# Designing a minibinder against a tropinone reductase-like protein

The target was a tropinone reductase-like protein from a flowering plant (Magnoliopsida), possibly just one domain of it. Its binding site combined a beta strand with neighboring helices and loops.

Target sequence: MENRRKEERWSLKGNTALVTGGTKGIGRGIVEELAGFGVRVHTCARNEQDLNSLLDQWRKINLPVTGSVCDVSSRADREKLMEEVSSIFDGKLNILICQTNKL

Starting 92-residue binder: QNYYYSYIEIVIPTDDEEEIEDIEEYVELIIEIIEEEEEDGDVVFNFNPNPNSEIEIIIEIYFPSEDPEEIKLLYYIIIIIIIIIFAKIKSQ

In silico complex, binder last:
């Protein structure tokens, strides 16, 4: 993690990402890796307490991650999420990653 | 049967034809590596250049696996794809 943040030629600064489901599993790993490369990452999850706990942890280690509560199976939630993302990133979204563990 | 699904959409602000061709070659190579490593996985790739000096890349990965090591491999492949694509256009 330290090397990814300190390598200027491997930096992804200036890019933005939305990663759904970023509080657990593969999604969390992707949020942490992209943020470690300097990407501004917005993530979402259904559980507000889990989300806020991780956002606090990421802030303490200076990862550029924001988040909002969203049930991605809800059309209304997805529309609100995209409005929030557009506002946060000034209409510039480079990377969209949607992850699911379907059983 | 368990599976993992990844939808990756990347928008790259470039109209440099040589850069566009390089990115396409690297993405195709990465997809071949994924399909070689996971016989039962499906990868769908769409490369959409547009007139607004942008490229939209859509990658869908279906990974029908219950093996934790194969799932971890998918995680690393996704990160590597993103790094390689942006390393090719890293003159920010």

All structures here were computed, and each effect reflects a model's rating of the interface rather than a measurement.

Initially, the binder's first strand paired with the target backbone from Asn94 to Lys102, while its second helix lay across a mostly hydrophobic target surface including Ile26, Ile30, Phe37 and Leu12. Each mutant was made from, and compared with, the best design so far, called the template.

## The paired strand and the far end of the second helix

The first mutant combined V11T and I81V. Binder Val11 shared a backbone hydrogen bond with target Asn94, while Ile81 had no lasting target contact. There was reason to expect that the pair made binding neither stronger nor weaker, so the template stayed. Thr11 added a hydrogen bond to Asn94, but the binder helix lost touch with target Glu33.

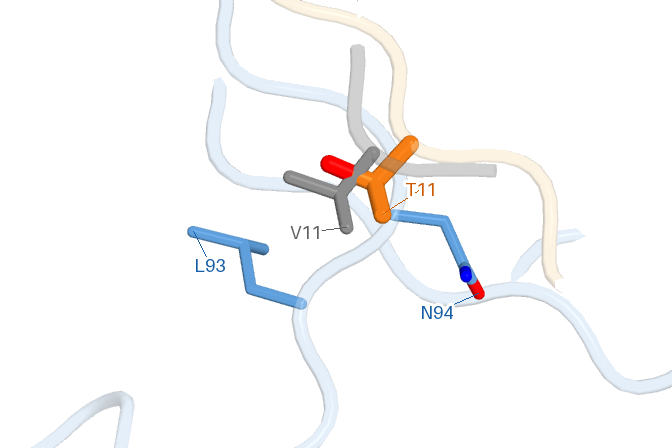
V11T beside target Leu93 and Asn94, with the old side chain gray, the new one orange and target residues blue. In every panel, a dashed line is a polar contact in that particular model; only those that persist from model to model count as bonds in the text.

I8V shortened a strand residue that rested against target Ile97. Predicted binding afterward was about the same. Val8 still reached Ile97, suggesting that the extra methyl group was dispensable.

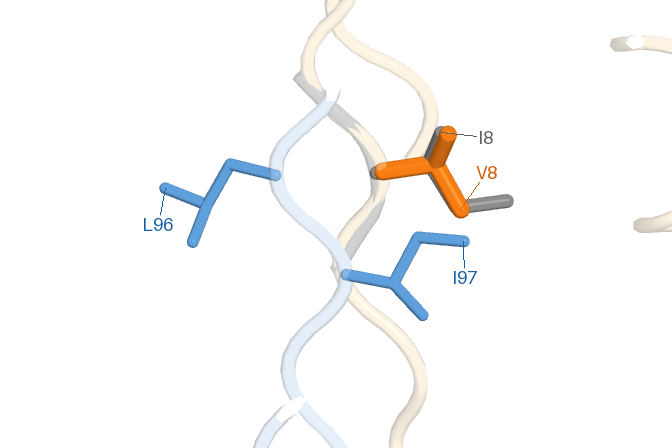
I8V with target Leu96 and Ile97.

Next came S6F, V11T and A87L. In the binder strand, Ser6 hydrogen-bonded to target Gln99 and Val11 paired with target Asn94; in the helix, Ala87 touched target Trp10. I'd call this combination a predicted winner, and it became the template. Phe6 lay against target Ile26 and Gln99, Thr11 engaged Asn94 further, and Leu87 reached target Leu12 as well as Trp10. The larger side chains probably buried more hydrophobic surface, although no single change could be credited.

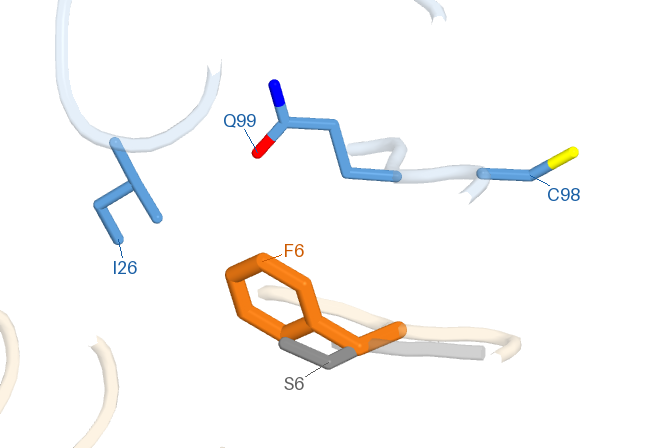
S6F with target Ile26, Cys98 and Gln99.

E9Q removed the charge from binder Glu9, which touched target Leu96 and paired with its backbone. The modelled binder held on about as tightly as the template did. Gln9 kept both interactions, so the charge apparently mattered little.

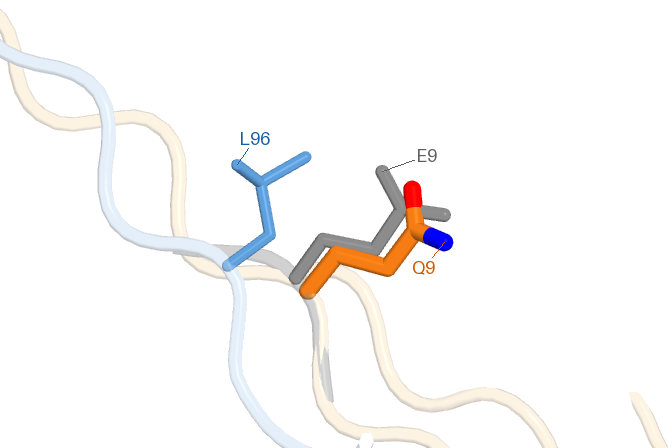
E9Q beside target Leu96.

P49L changed a second-strand residue with no stable target contact, while F86L replaced a helix residue nestled among target Leu12, Asn15, Asn94 and Ile95. In the prediction, this mutant seemed to bind about as strongly as the template. Leu86 retained all those neighbors except Asn94, suggesting that an aliphatic side chain could stand in for the ring.

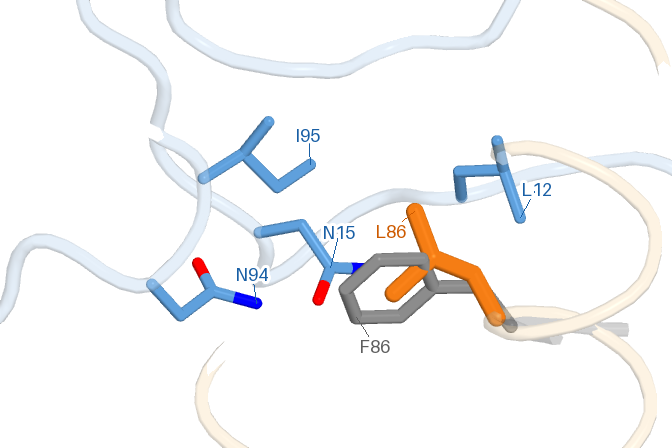
F86L among target Leu12, Asn15, Asn94 and Ile95.

## Where strand and helix meet target Ile26

Y75L replaced a helix tyrosine that covered target Ile26, Gly29 and Ile30 and hydrogen-bonded to the Gly29 backbone. Under this change, the interface was predicted to strengthen, and the mutant became the template. Leu75 covered the same residues without the hydrogen bond, while binder Ile78 and Ile79 gained contacts with target Ile30 and Leu34, respectively. The smaller side chain may have let the helices settle together better.

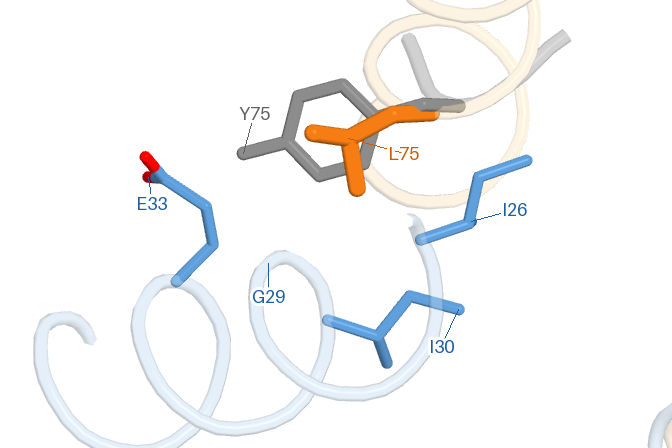
Y75L with target Ile26, Gly29, Ile30 and Glu33.

Y4L, F6M and Y7S replaced three strand aromatics. Tyr4 had touched target Ile26, Asn101 and Leu103; Phe6 had met target Ile26, Ile30, Ile97 and Gln99; and Tyr7 had paired with target Cys98. There was reason to expect much weaker binding. Met6 and Ser7 preserved their positions' contacts, but Leu4 only grazed the target, making lost packing there a plausible contributor.

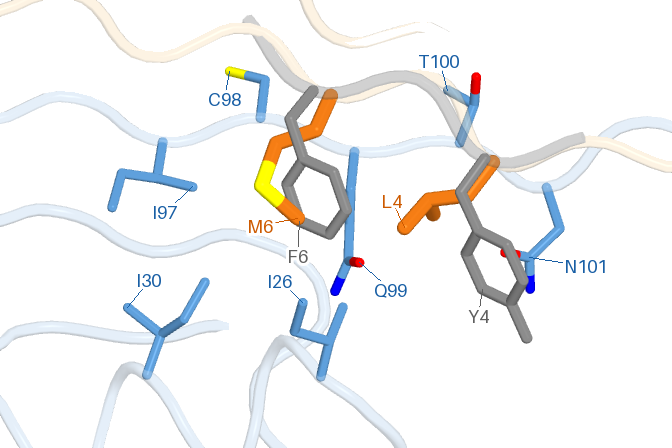
F6M and Y4L with target Ile26, Ile30 and Ile97 through Asn101.

Y4P, Y7F and I83K altered the same two tyrosines, plus binder Ile83, which leaned on target Phe37. Computed binding afterward was weaker. Phe7 kept the backbone pairing and Lys83 touched target Trp10 and Phe37, but Pro4 made little contact, and binder Tyr3 lost its backbone hydrogen bond with target Lys102. Proline suits strands poorly and may have frayed this end.

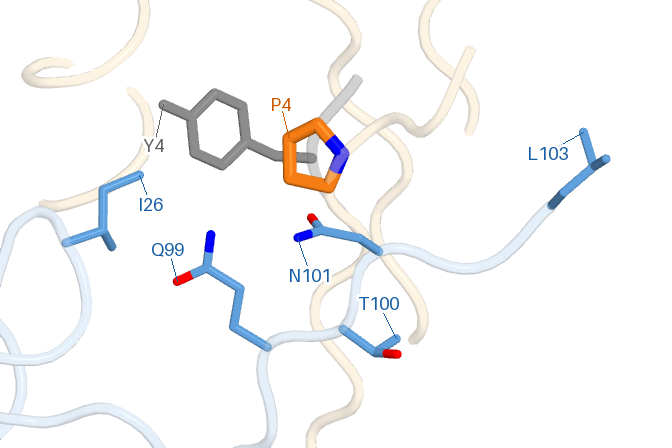
Y4P with target Ile26, Thr100, Asn101 and Leu103.

## Around target Leu12, Ile26 and Ile30

T11E and F86N changed the strand residue paired with target Asn94 and the ring against target Leu12, Asn15 and Ile95. I'd call the pair a predicted loser by a wide margin. Glu11 kept the pairing, while Asn86 touched Leu12 and hydrogen-bonded to Asn15 but lost Ile95. A polar bond was probably a poor trade for hydrophobic coverage, though the new charge could also have hurt.

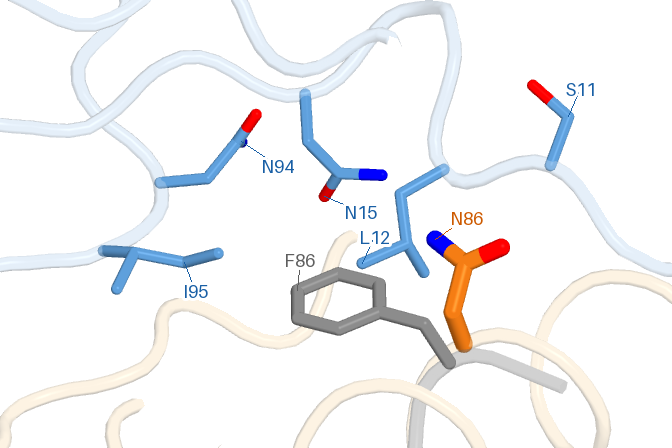
F86N among target Leu12, Asn15 and Ile95.

Y4L returned alongside I79V. Binder Tyr4 had reached target Ile26, Asn101 and Leu103, and Ile79 had spanned target Ile30, Glu33 and Leu34. The modelled binder held on far more loosely than the template did. Leu4 again made only glancing contact, and Val79 kept just Ile30, so both changes probably thinned the packing.

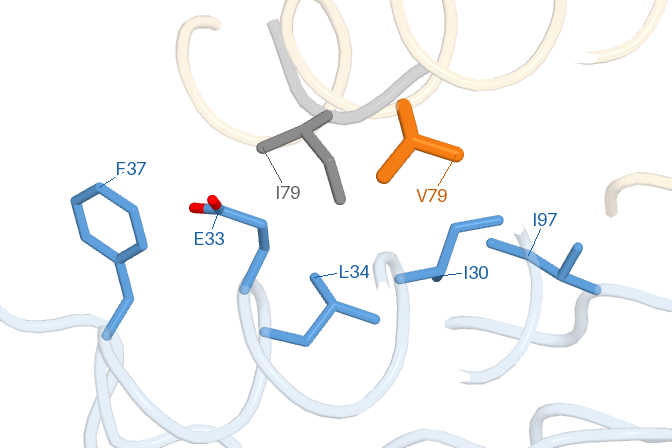
I79V with target Ile30, Glu33 and Leu34.

F6W enlarged the binder ring between target Ile26, Ile30, Ile97 and Gln99, while F86H changed the one against target Leu12, Asn15 and Ile95. From the prediction, this mutant seemed to bind much less strongly than the template. Trp6 kept its neighbors, but binder Tyr4 lost target Ile26 and Asn101. His86 gave up Ile95 and hydrogen-bonded to target Asn15 and the Ser11 backbone. Crowding at position 6, polarity at 86, or both could have been responsible.

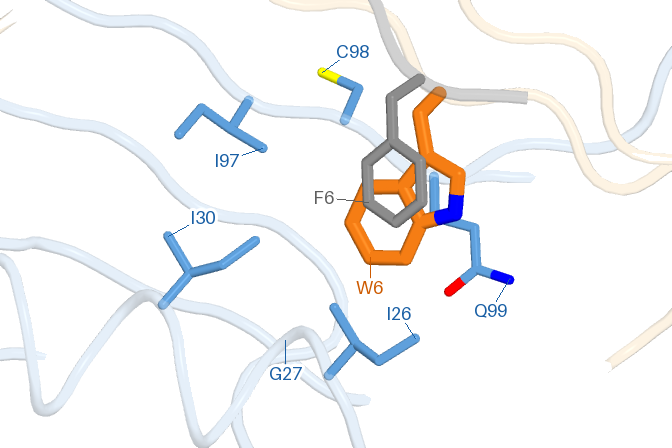
F6W with target Ile26, Ile30, Ile97 and Gln99.

F6T, L74M and I79Q came together. Binder Phe6 and Ile79 had both covered target Ile30, among other residues, while Leu74 only brushed target Ile26. Under these changes, the computed interface became far weaker. Met74 gained firmer contact with Ile26, but Thr6 scarcely reached the target and Gln79 retained only target Glu33. The hydrophobic losses likely outweighed that gain.

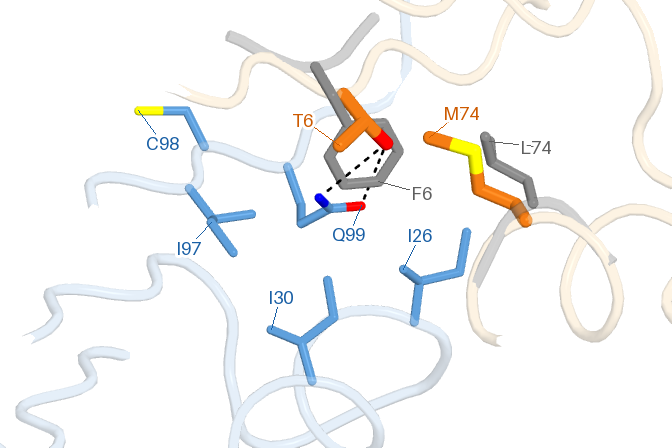
F6T and L74M with target Ile26, Ile30, Ile97 and Gln99.

Y4T alone replaced the binder ring against target Ile26, Asn101 and Leu103. There was reason to expect weaker binding. Thr4 hydrogen-bonded to Asn101 but lost the ring's packing. Since threonine generally suits strands, the missing bulk was the likelier cause.

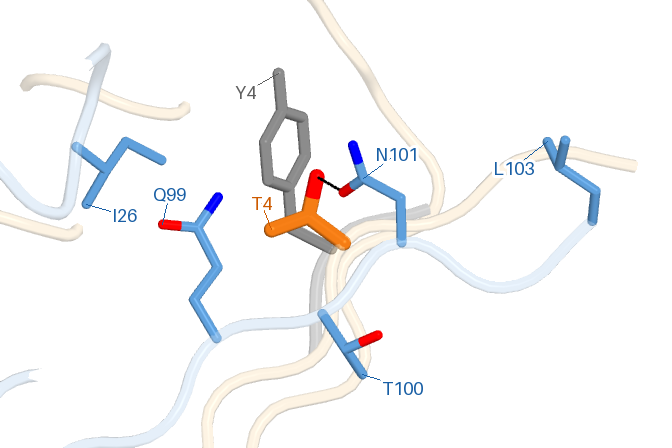
Y4T with target Ile26, Asn101 and Leu103.

## The second helix and its supporting scaffold

E36S changed a residue in the binder's first helix that had no persistent target contact. Predicted binding was essentially unchanged, and the Y75L template remained. Ser36 did not engage the target either, which probably explained the result despite some shifted contacts elsewhere.

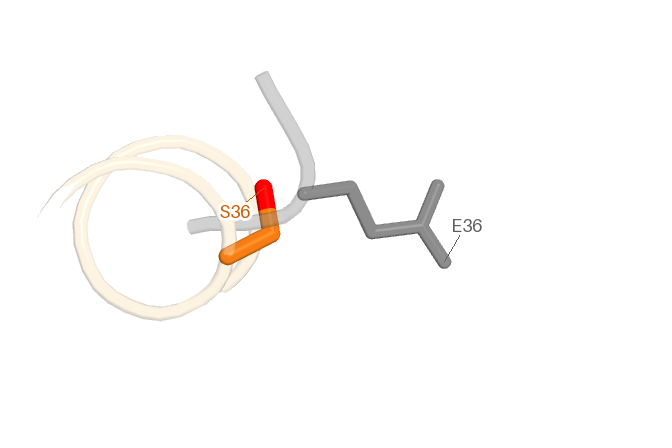
E36S, with no target residue near enough to draw.

Y62F was paired with I83L. Binder Tyr62, in the third strand, had no regular target partner, while Ile83 touched target Phe37. I'd call this pair a winner for predicted binding, and both changes entered the template. Phe62 stayed out of the interface, whereas Leu83 bridged target Phe37 and Leu12, and binder Leu87 regained Leu12. Better coverage of that patch was a likely reason, though an indirect effect of Y62F could not be excluded.

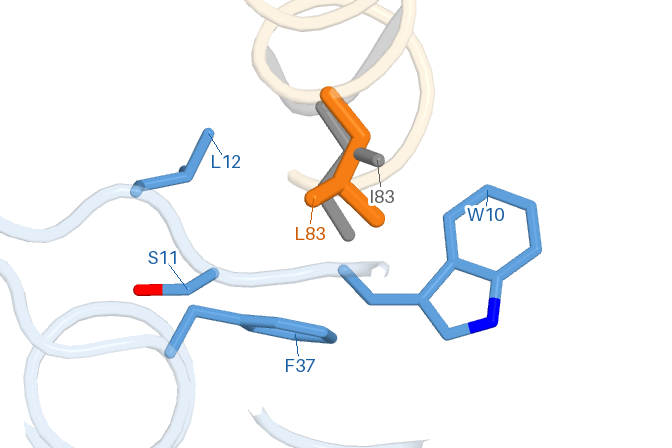
I83L with target Trp10, Ser11, Leu12 and Phe37.

D22E, N50D and L74I changed the binder's first helix, second strand and second helix, respectively. Asp22 and Asn50 had no lasting target contacts, and Leu74 skimmed target Ile26. The binder was predicted to hold on more loosely than the template did. Glu22 and Asp50 remained unengaged and Ile74 still skimmed Ile26, so the contacts did not explain the decline.

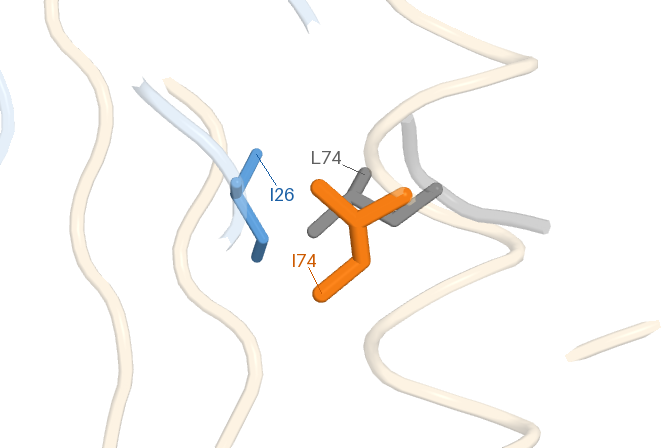
L74I beside target Ile26.

## What this target wants from a binder

The best design carried S6F, V11T, Y62F, Y75L, I83L and A87L. Its interface was modelled with confidence, and its predicted binding was far better than the starting design's.

Final sequence: QNYYYFYIEITIPTDDEEEIEDIEEYVELIIEIIEEEEEDGDVVFNFNPNPNSEIEIIIEIFFPSEDPEEIKLLLYIIIIIILIIFLKIKSQ

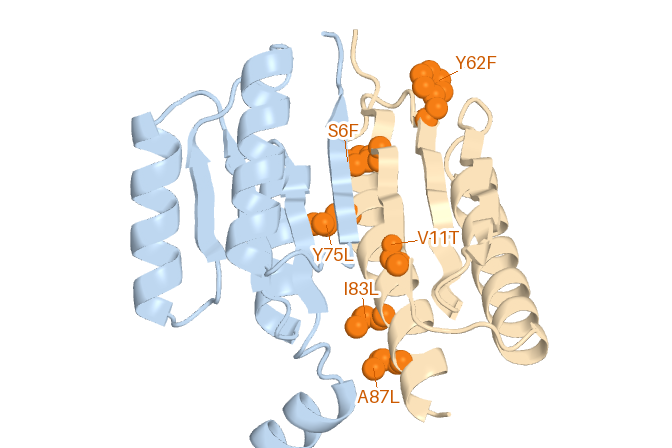
The final complex, with the target pale blue, the binder pale orange and side chains that differ from the start as orange spheres.

The predictions favored a binder strand paired through positions 5, 7, 9 and 11 with target Thr100, Cys98, Leu96 and Asn94, carrying aromatic Tyr4 and Phe6 against target Ile26. Conservative changes at binder positions 8, 9 and 11 were tolerated.

On the binder helix, they favored aliphatic Leu75 and Ile79 over target Ile30, and Leu83, Phe86 and Leu87 around target Leu12, with leucine also tolerated at 86. They argued against smaller residues at position 4 and, on evidence from combined changes only, against replacing Phe6, shrinking Ile79, or putting polar side chains at 79 or 86. Overall, the predictions favored well-fitted hydrophobic coverage over hydrogen bonds gained at its expense.